An antibody Fv against a DUF3299 domain-containing protein

The surface our binder covers is a long, looping stretch of chain with a short helical turn in it, together with nearby strands. It offers aromatic rings and methionines, along with small residues that leave the backbone within reach. It belongs to a DUF3299 domain-containing protein from Phaeodactylibacter xiamenensis.

Here is the target sequence: MLNRYCFTLLICLTAFLANAQETIDWKLLSKVKFRTDYIEDLGAYYMKPKFSKEVEAYQGKEVILSGYFIPFNEQKMFFILSRYPLSSCYFCGAAGPESVVELQLKPEAVRRFRMDEQLTFKGKLTLNVNDIDHCNYILKNAEPYEP

And here is the starting antibody Fv: VH: EVQLVQSGPELKKPGASVKVSCKASGYTFTIYNINWVRQAPGQGLEWMGWIITLTGKPTYADDFKGRFVFSLDTSVSTAYLQISSLKAEDTAVYYCERAGWNSNWGQGTLVTVSS VL: DIQVTQSPSSLSASVGDRVTITCITSTDTEFKPNWYQQKPGKVPKLLISGADVLLPGVPSRFSGSGSGTDFTLTISSLQPEDVATYYCLQKGLDGSTFGQGTKVEIK

Modelled complex:
Amino acid sequence: MLNRYCFTLLICLTAFLANAQETIDWKLLSKVKFRTDYIEDLGAYYMKPKFSKEVEAYQGKEVILSGYFIPFNEQKMFFILSRYPLSSCYFCGAAGPESVVELQLKPEAVRRFRMDEQLTFKGKLTLNVNDIDHCNYILKNAEPYEP
Amino acid sequence: EVQLVQSGPELKKPGASVKVSCKASGYTFTIYNINWVRQAPGQGLEWMGWIITLTGKPTYADDFKGRFVFSLDTSVSTAYLQISSLKAEDTAVYYCERAGWNSNWGQGTLVTVSS
Amino acid sequence: DIQVTQSPSSLSASVGDRVTITCITSTDTEFKPNWYQQKPGKVPKLLISGADVLLPGVPSRFSGSGSGTDFTLTISSLQPEDVATYYCLQKGLDGSTFGQGTKVEIK
């Protein structure tokens, strides 16, 4: 009797945990390697990411990430969540490309955030291997998150 | 194609000023910082500092605080290095470089300071 | 504040030799250094980003390695076109520092 109810409770508990949002960190996102690859159509080389299996397991999942907000172009909606402040980030040449996430905000989540404000966002993690016009990490349908 | 095109060589007397330009093309100018690098004749590379193109905020290495001023004109995607009260030891090639893991260098600007 | 020391300051080697250049920094800044090549009379060229990522068009005989404060540029088989001065650039929160350079020549 008790073992039957304990087994049913464990199944329900694992179903709840399977639907939970997962908090990730920059240590996870640093598990990527880069190799230069030739793109014949462009006649140029591209630094292509090779994501680890640990990172690939999060493709398409709802995740939570904290970092520094950088609004590069508000009109074109080009927003970055960075491991480091603007002065030390990827775009200043200090950190690598794994240290930035492109934020694609939900329309209703768009508002003015301050540059270098430390914020937490949730959204769908997308791993971008081939599109040179976007960051390697993208957070789609992103919105601010407060625990 | 990313390009950084610098202004031509300058011959100056001690005490004068010079302004070197660095015009960027082929990318969005305000995303990447611009580094300035000096190389005196027969010497190594010296990092002078950078300017954050998004905000216009400069940072200078210790040896370049004072007479050296970085500035921008974002309407024409151009960074500037101004050197005042020129000294003979300022004779060098001055490079601009777009920061990042992919980098592009300007061709360099020779500034000669001679009596 | 960051001091960067390259070793050796110069070297002379034969075609086909393995060449190793080291870059030692005074502080572990957590940022990985870049390596630059400057051929005589030319502008500097970025060879390696982030200690170990080869830039486009860089021959595979070039490689970078290291961690913490100790980094290495290796040329597995020196070629005549590799005659140049090589620089490491260490990055930090408040700025960057070039090493003094390593001049590589053919015997």

Numbering runs sequentially along each chain and follows no antibody scheme. Binder residues carry the label VH or VL. Every structure here is a prediction, and every effect comes from a computed assessment of that predicted interface, with nothing measured.

At the start, VH Ile31, Tyr32 and Asn33 gather around target Phe91 in the helical turn, while VH Leu54 lies against target Phe72, Leu86 and Met115. VH Trp101, in CDR-H3, reaches from target Met47 to Tyr90 and the loop around Gly96. VL Phe31 covers target Tyr84, Ala94 and Ala95, and CDR-L2 meets the strands bearing target Phe34, Thr36 and Tyr45. We compare each variant with the best design so far, which we call the working design.

We begin in CDR-H2 with VH T55N, and computed binding stays about the same. Threonine rests against target Met115, whereas the more polar asparagine only grazes Met115 and Leu86. That contact seems to count for little, and the threonine stays.

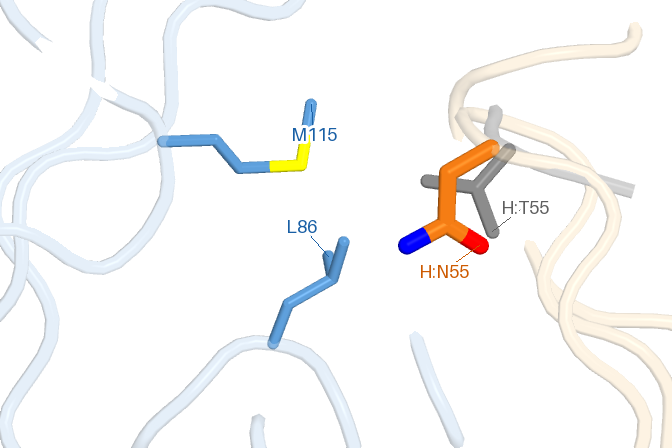
VH T55N beside target Leu86 and Met115, with the old side chain in gray, the new one in orange and target residues in blue. Dashes in these pictures mark polar contacts in a single prediction; the discussion ignores those that don't recur across predictions.

VH N33S, in CDR-H1, is predicted to improve binding. Both residues make a backbone-to-backbone hydrogen bond with target Phe91 and sit against Cys92. The differences lie elsewhere: VH Ile52 gains contact with target Cys92, and VH Trp101 loses its hydrogen bond to the backbone of target Ala95. Perhaps the smaller serine lets the binder settle more closely around the helical turn. It joins the working design.

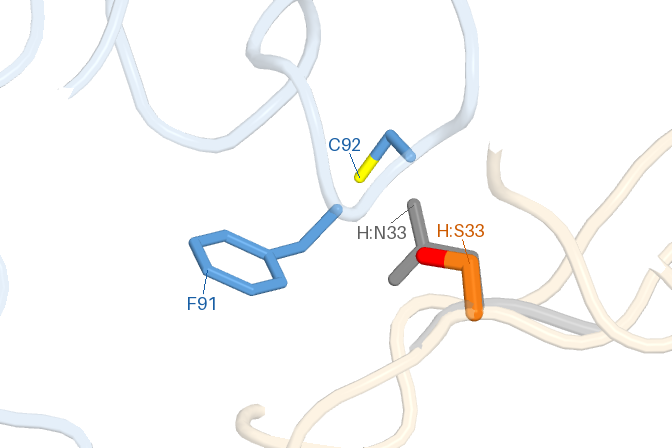
VH N33S with target Phe91 and Cys92.

With VL L93F, in CDR-L3, the modelled interaction gets stronger. Leucine hardly reaches target Ser88, while phenylalanine lies against both Ser88 and Tyr84. The added contact may help, although this comparison cannot separate the value of gaining a ring from that of removing leucine. We carry the mutation forward.

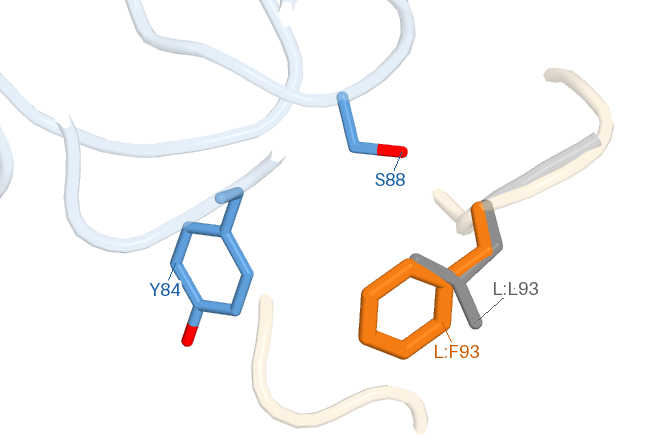
VL L93F with target Tyr84 and Ser88.

Further along that loop, VL S96Q leaves predicted affinity essentially unchanged. Serine has no consistent contact with the target. The longer glutamine just brushes target Cys92 and Gly93, while VH Ile52 loses its contact with Cys92. We keep the serine.

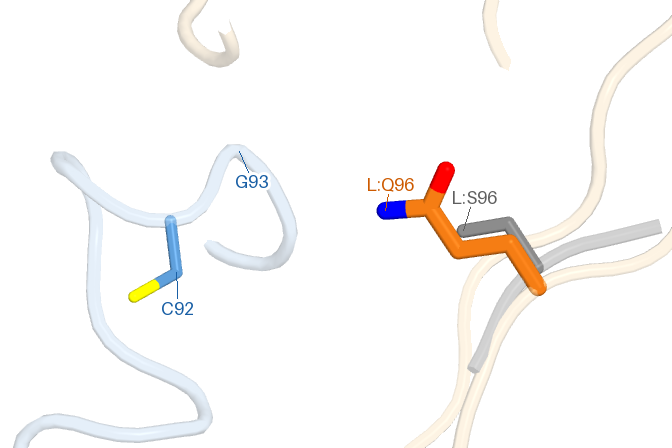
VL S96Q with target Cys92 and Gly93.

Next, VH S33N restores the original asparagine, and the variant scores below the working design. The backbone hydrogen bond to target Phe91 survives, but VH Ile52 no longer meets target Cys92. The exchange now favors serine in both directions. The Ile52 contact may be only part of the reason, since VL S96Q also loses it without an overall penalty.

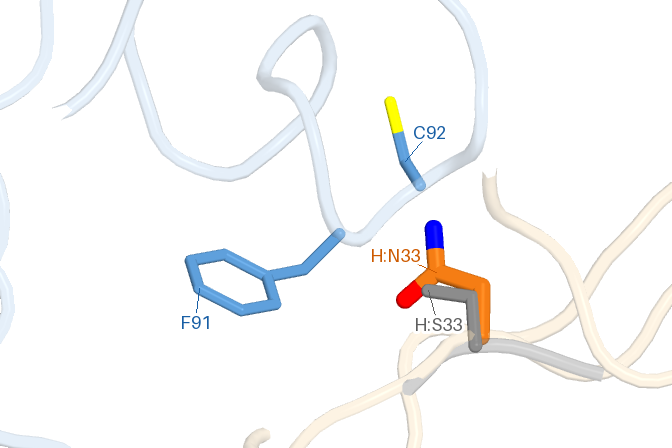
VH S33N with target Phe91 and Cys92.

In CDR-L2 we come to VL L55G, and computed binding goes up. Leucine leans on target Met47, whereas glycine only skims Thr36, and the neighboring VL Pro56 loses its own contact with target Thr36. The contacts do not explain the gain. One possibility is that glycine, with no side chain and more backbone freedom, lets the loop lie more comfortably along the strands. The working design takes the glycine.

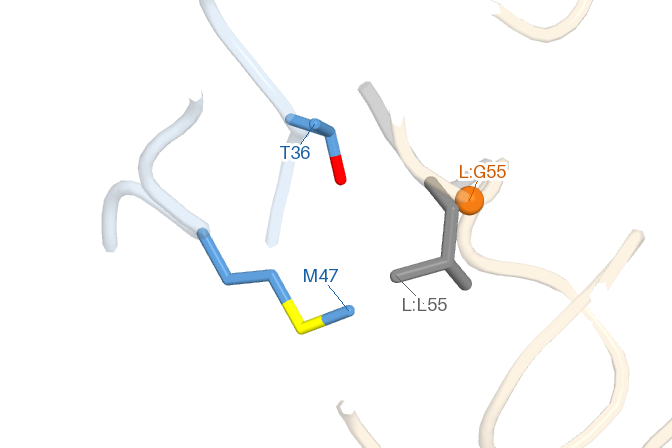
VL L55G with target Thr36 and Met47.

VL F31L, in CDR-L1, is predicted to impair binding. Leucine keeps the contacts with target Ala94 and Ala95 but loses the one with Tyr84. A hydrogen bond that VL Glu30 makes to that tyrosine in the working design disappears too. The flat ring probably spans this patch in a way that a shorter, branched side chain cannot, and we retain phenylalanine.

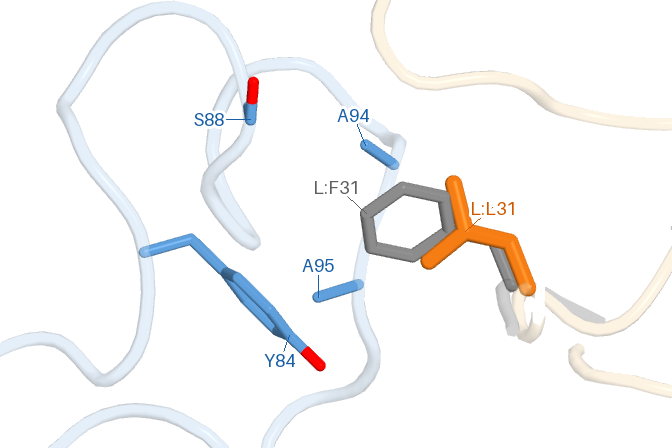
VL F31L with target Tyr84, Ser88, Ala94 and Ala95.

Back in CDR-L3, VL F93G scores about level with the working design. The ring's contacts with target Tyr84 and Ser88 give way to a hydrogen bond from the glycine backbone to Ser88. Either one interaction compensates for the other, or the ring contributes little here. Phenylalanine remains in place.

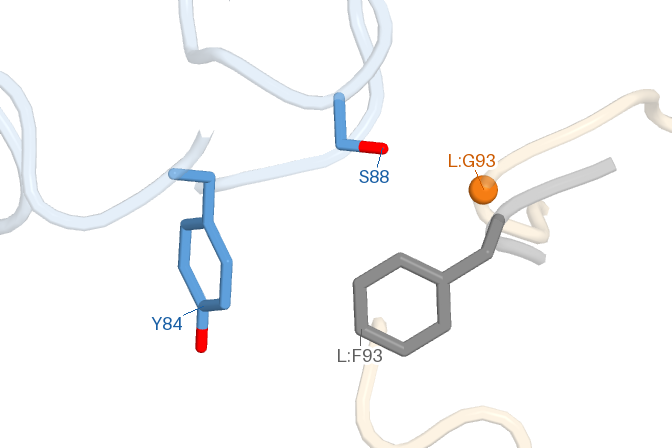
VL F93G with target Tyr84 and Ser88.

For VH Y32I, in CDR-H1, the modelled interaction holds steady. Isoleucine sits against target Phe91 just as tyrosine does, which suggests that nonpolar surface is enough, with no need for a ring or hydroxyl. The working design keeps tyrosine.

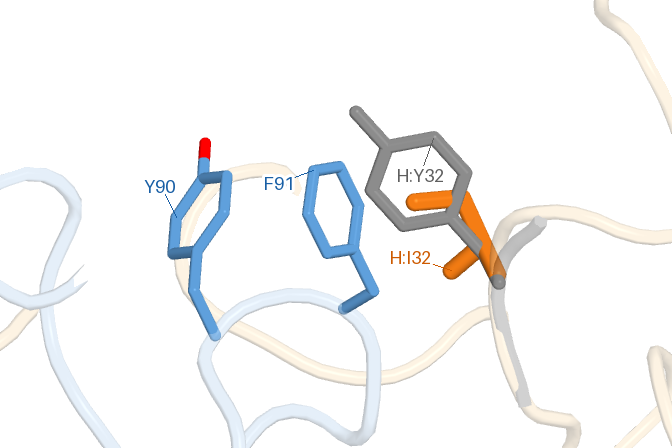
VH Y32I with target Tyr90 and Phe91.

VL F93Q makes no appreciable difference to computed binding. Glutamine gives up the ring's contact with target Tyr84 and only lightly touches Ser87 and Ser88. A polar residue doing as well with so little contact argues that the ring is dispensable in this design. The mutation is not carried forward.

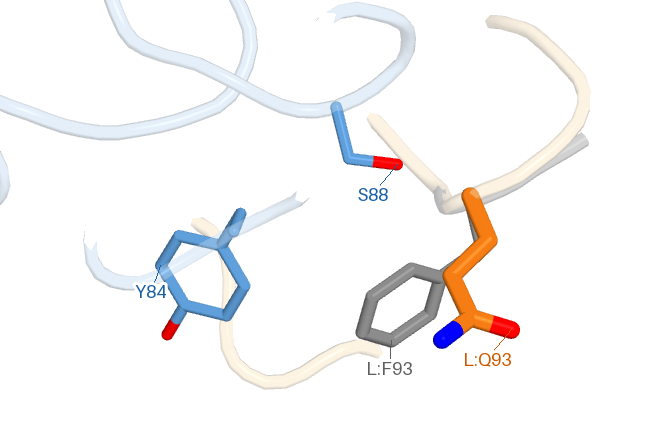
VL F93Q with target Tyr84 and Ser88.

With VH I31T, in CDR-H1, predicted affinity is much the same. Isoleucine nestles among target Phe72, Phe78 and Phe91. Threonine, similarly branched but smaller and more polar, keeps Phe72 and Phe91 and lets go of Phe78. Reaching Phe78 therefore looks optional, though isoleucine stays.

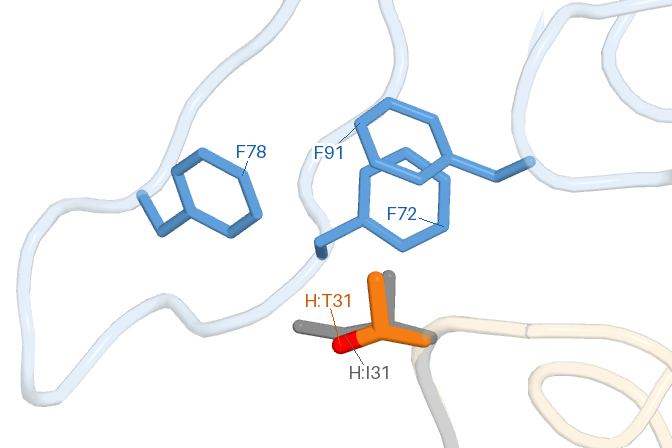
VH I31T with target Phe72, Phe78 and Phe91.

Now take VL P56L, in CDR-L2, where the modelled interaction gets weaker. Both proline and leucine rest on target Tyr45, so the contacts offer no explanation. Proline's compact ring restrains the backbone, and it may help shape the loop beside the flexible VL Gly55. We hold on to the proline.

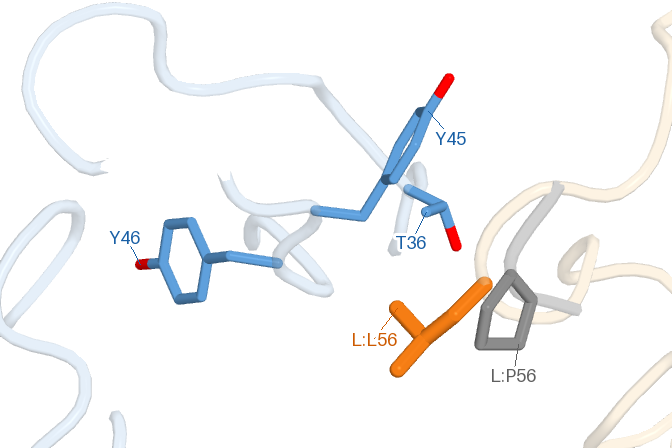
VL P56L with target Thr36, Tyr45 and Tyr46.

VL F93A is predicted neither to improve nor to impair binding. Alanine loses target Tyr84 and makes only glancing contact with Ser88, and the working design is left as it is. Glycine, glutamine and alanine all match phenylalanine here, so the earlier gain may owe more to removing leucine than to adding a ring. These variants also carry VL Gly55, however, so the changed background could matter.

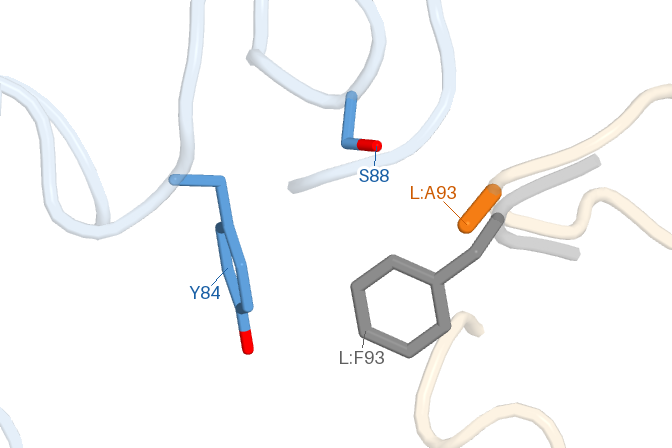
VL F93A with target Tyr84 and Ser88.

In CDR-H2, VH L54F scores on a par with the working design. Phenylalanine meets target Phe72, Leu86 and Met115, as leucine does. This hydrophobic patch appears to accept the larger side chain without rewarding it, and leucine is retained.

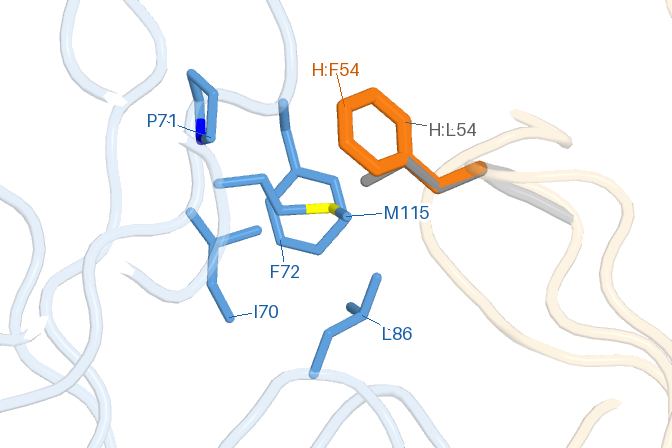
VH L54F with target Ile70, Pro71, Phe72, Leu86 and Met115.

The best design overall thus carries VH N33S, VL L93F and VL L55G. Its predicted affinity is far higher than that of the starting Fv, and its interface is modelled with confidence.

Here is its sequence: VH: EVQLVQSGPELKKPGASVKVSCKASGYTFTIYSINWVRQAPGQGLEWMGWIITLTGKPTYADDFKGRFVFSLDTSVSTAYLQISSLKAEDTAVYYCERAGWNSNWGQGTLVTVSS VL: DIQVTQSPSSLSASVGDRVTITCITSTDTEFKPNWYQQKPGKVPKLLISGADVLGPGVPSRFSGSGSGTDFTLTISSLQPEDVATYYCLQKGFDGSTFGQGTKVEIK

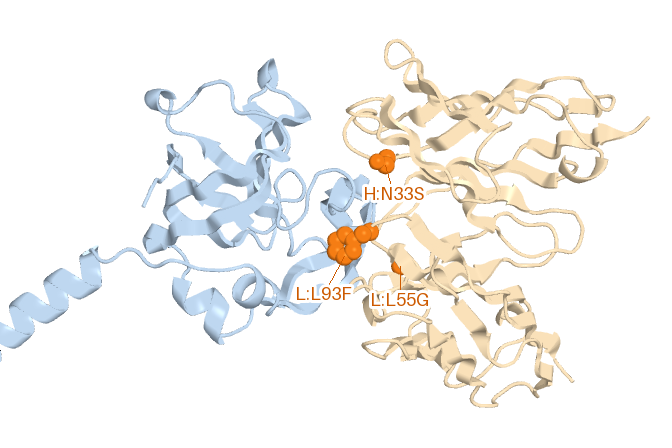
The whole final complex, with the target in pale blue, the binder in pale orange and the side chains that differ from the start as orange spheres.

So what does this target want from a binder? At the helical turn, the predictions favor a small serine at VH 33, bonded through its backbone to target Phe91, with VH Ile52 and Ala99 against Cys92. They favor an aromatic ring at VL 31, reaching target Tyr84, Ala94 and Ala95. Along the strands, they favor glycine at VL 55 and proline at VL 56, next to the backbone hydrogen bond from VL Leu54 to target Thr36. VH Trp101 spreads across target Phe34, Met47, Tyr90, Gly96 and Pro97 and looks central, although no variant tests it.

There is more latitude around target Phe72 and Phe91, where the predictions accept isoleucine or threonine at VH 31, tyrosine or isoleucine at VH 32, and leucine or phenylalanine at VH 54. VL 93 can be aromatic, polar or tiny. The choices they disfavor are asparagine at VH 33 and leucine at VL 31, 55, 56 and 93. On this surface, extra bulk or extra contact alone is a poor guide to computed binding.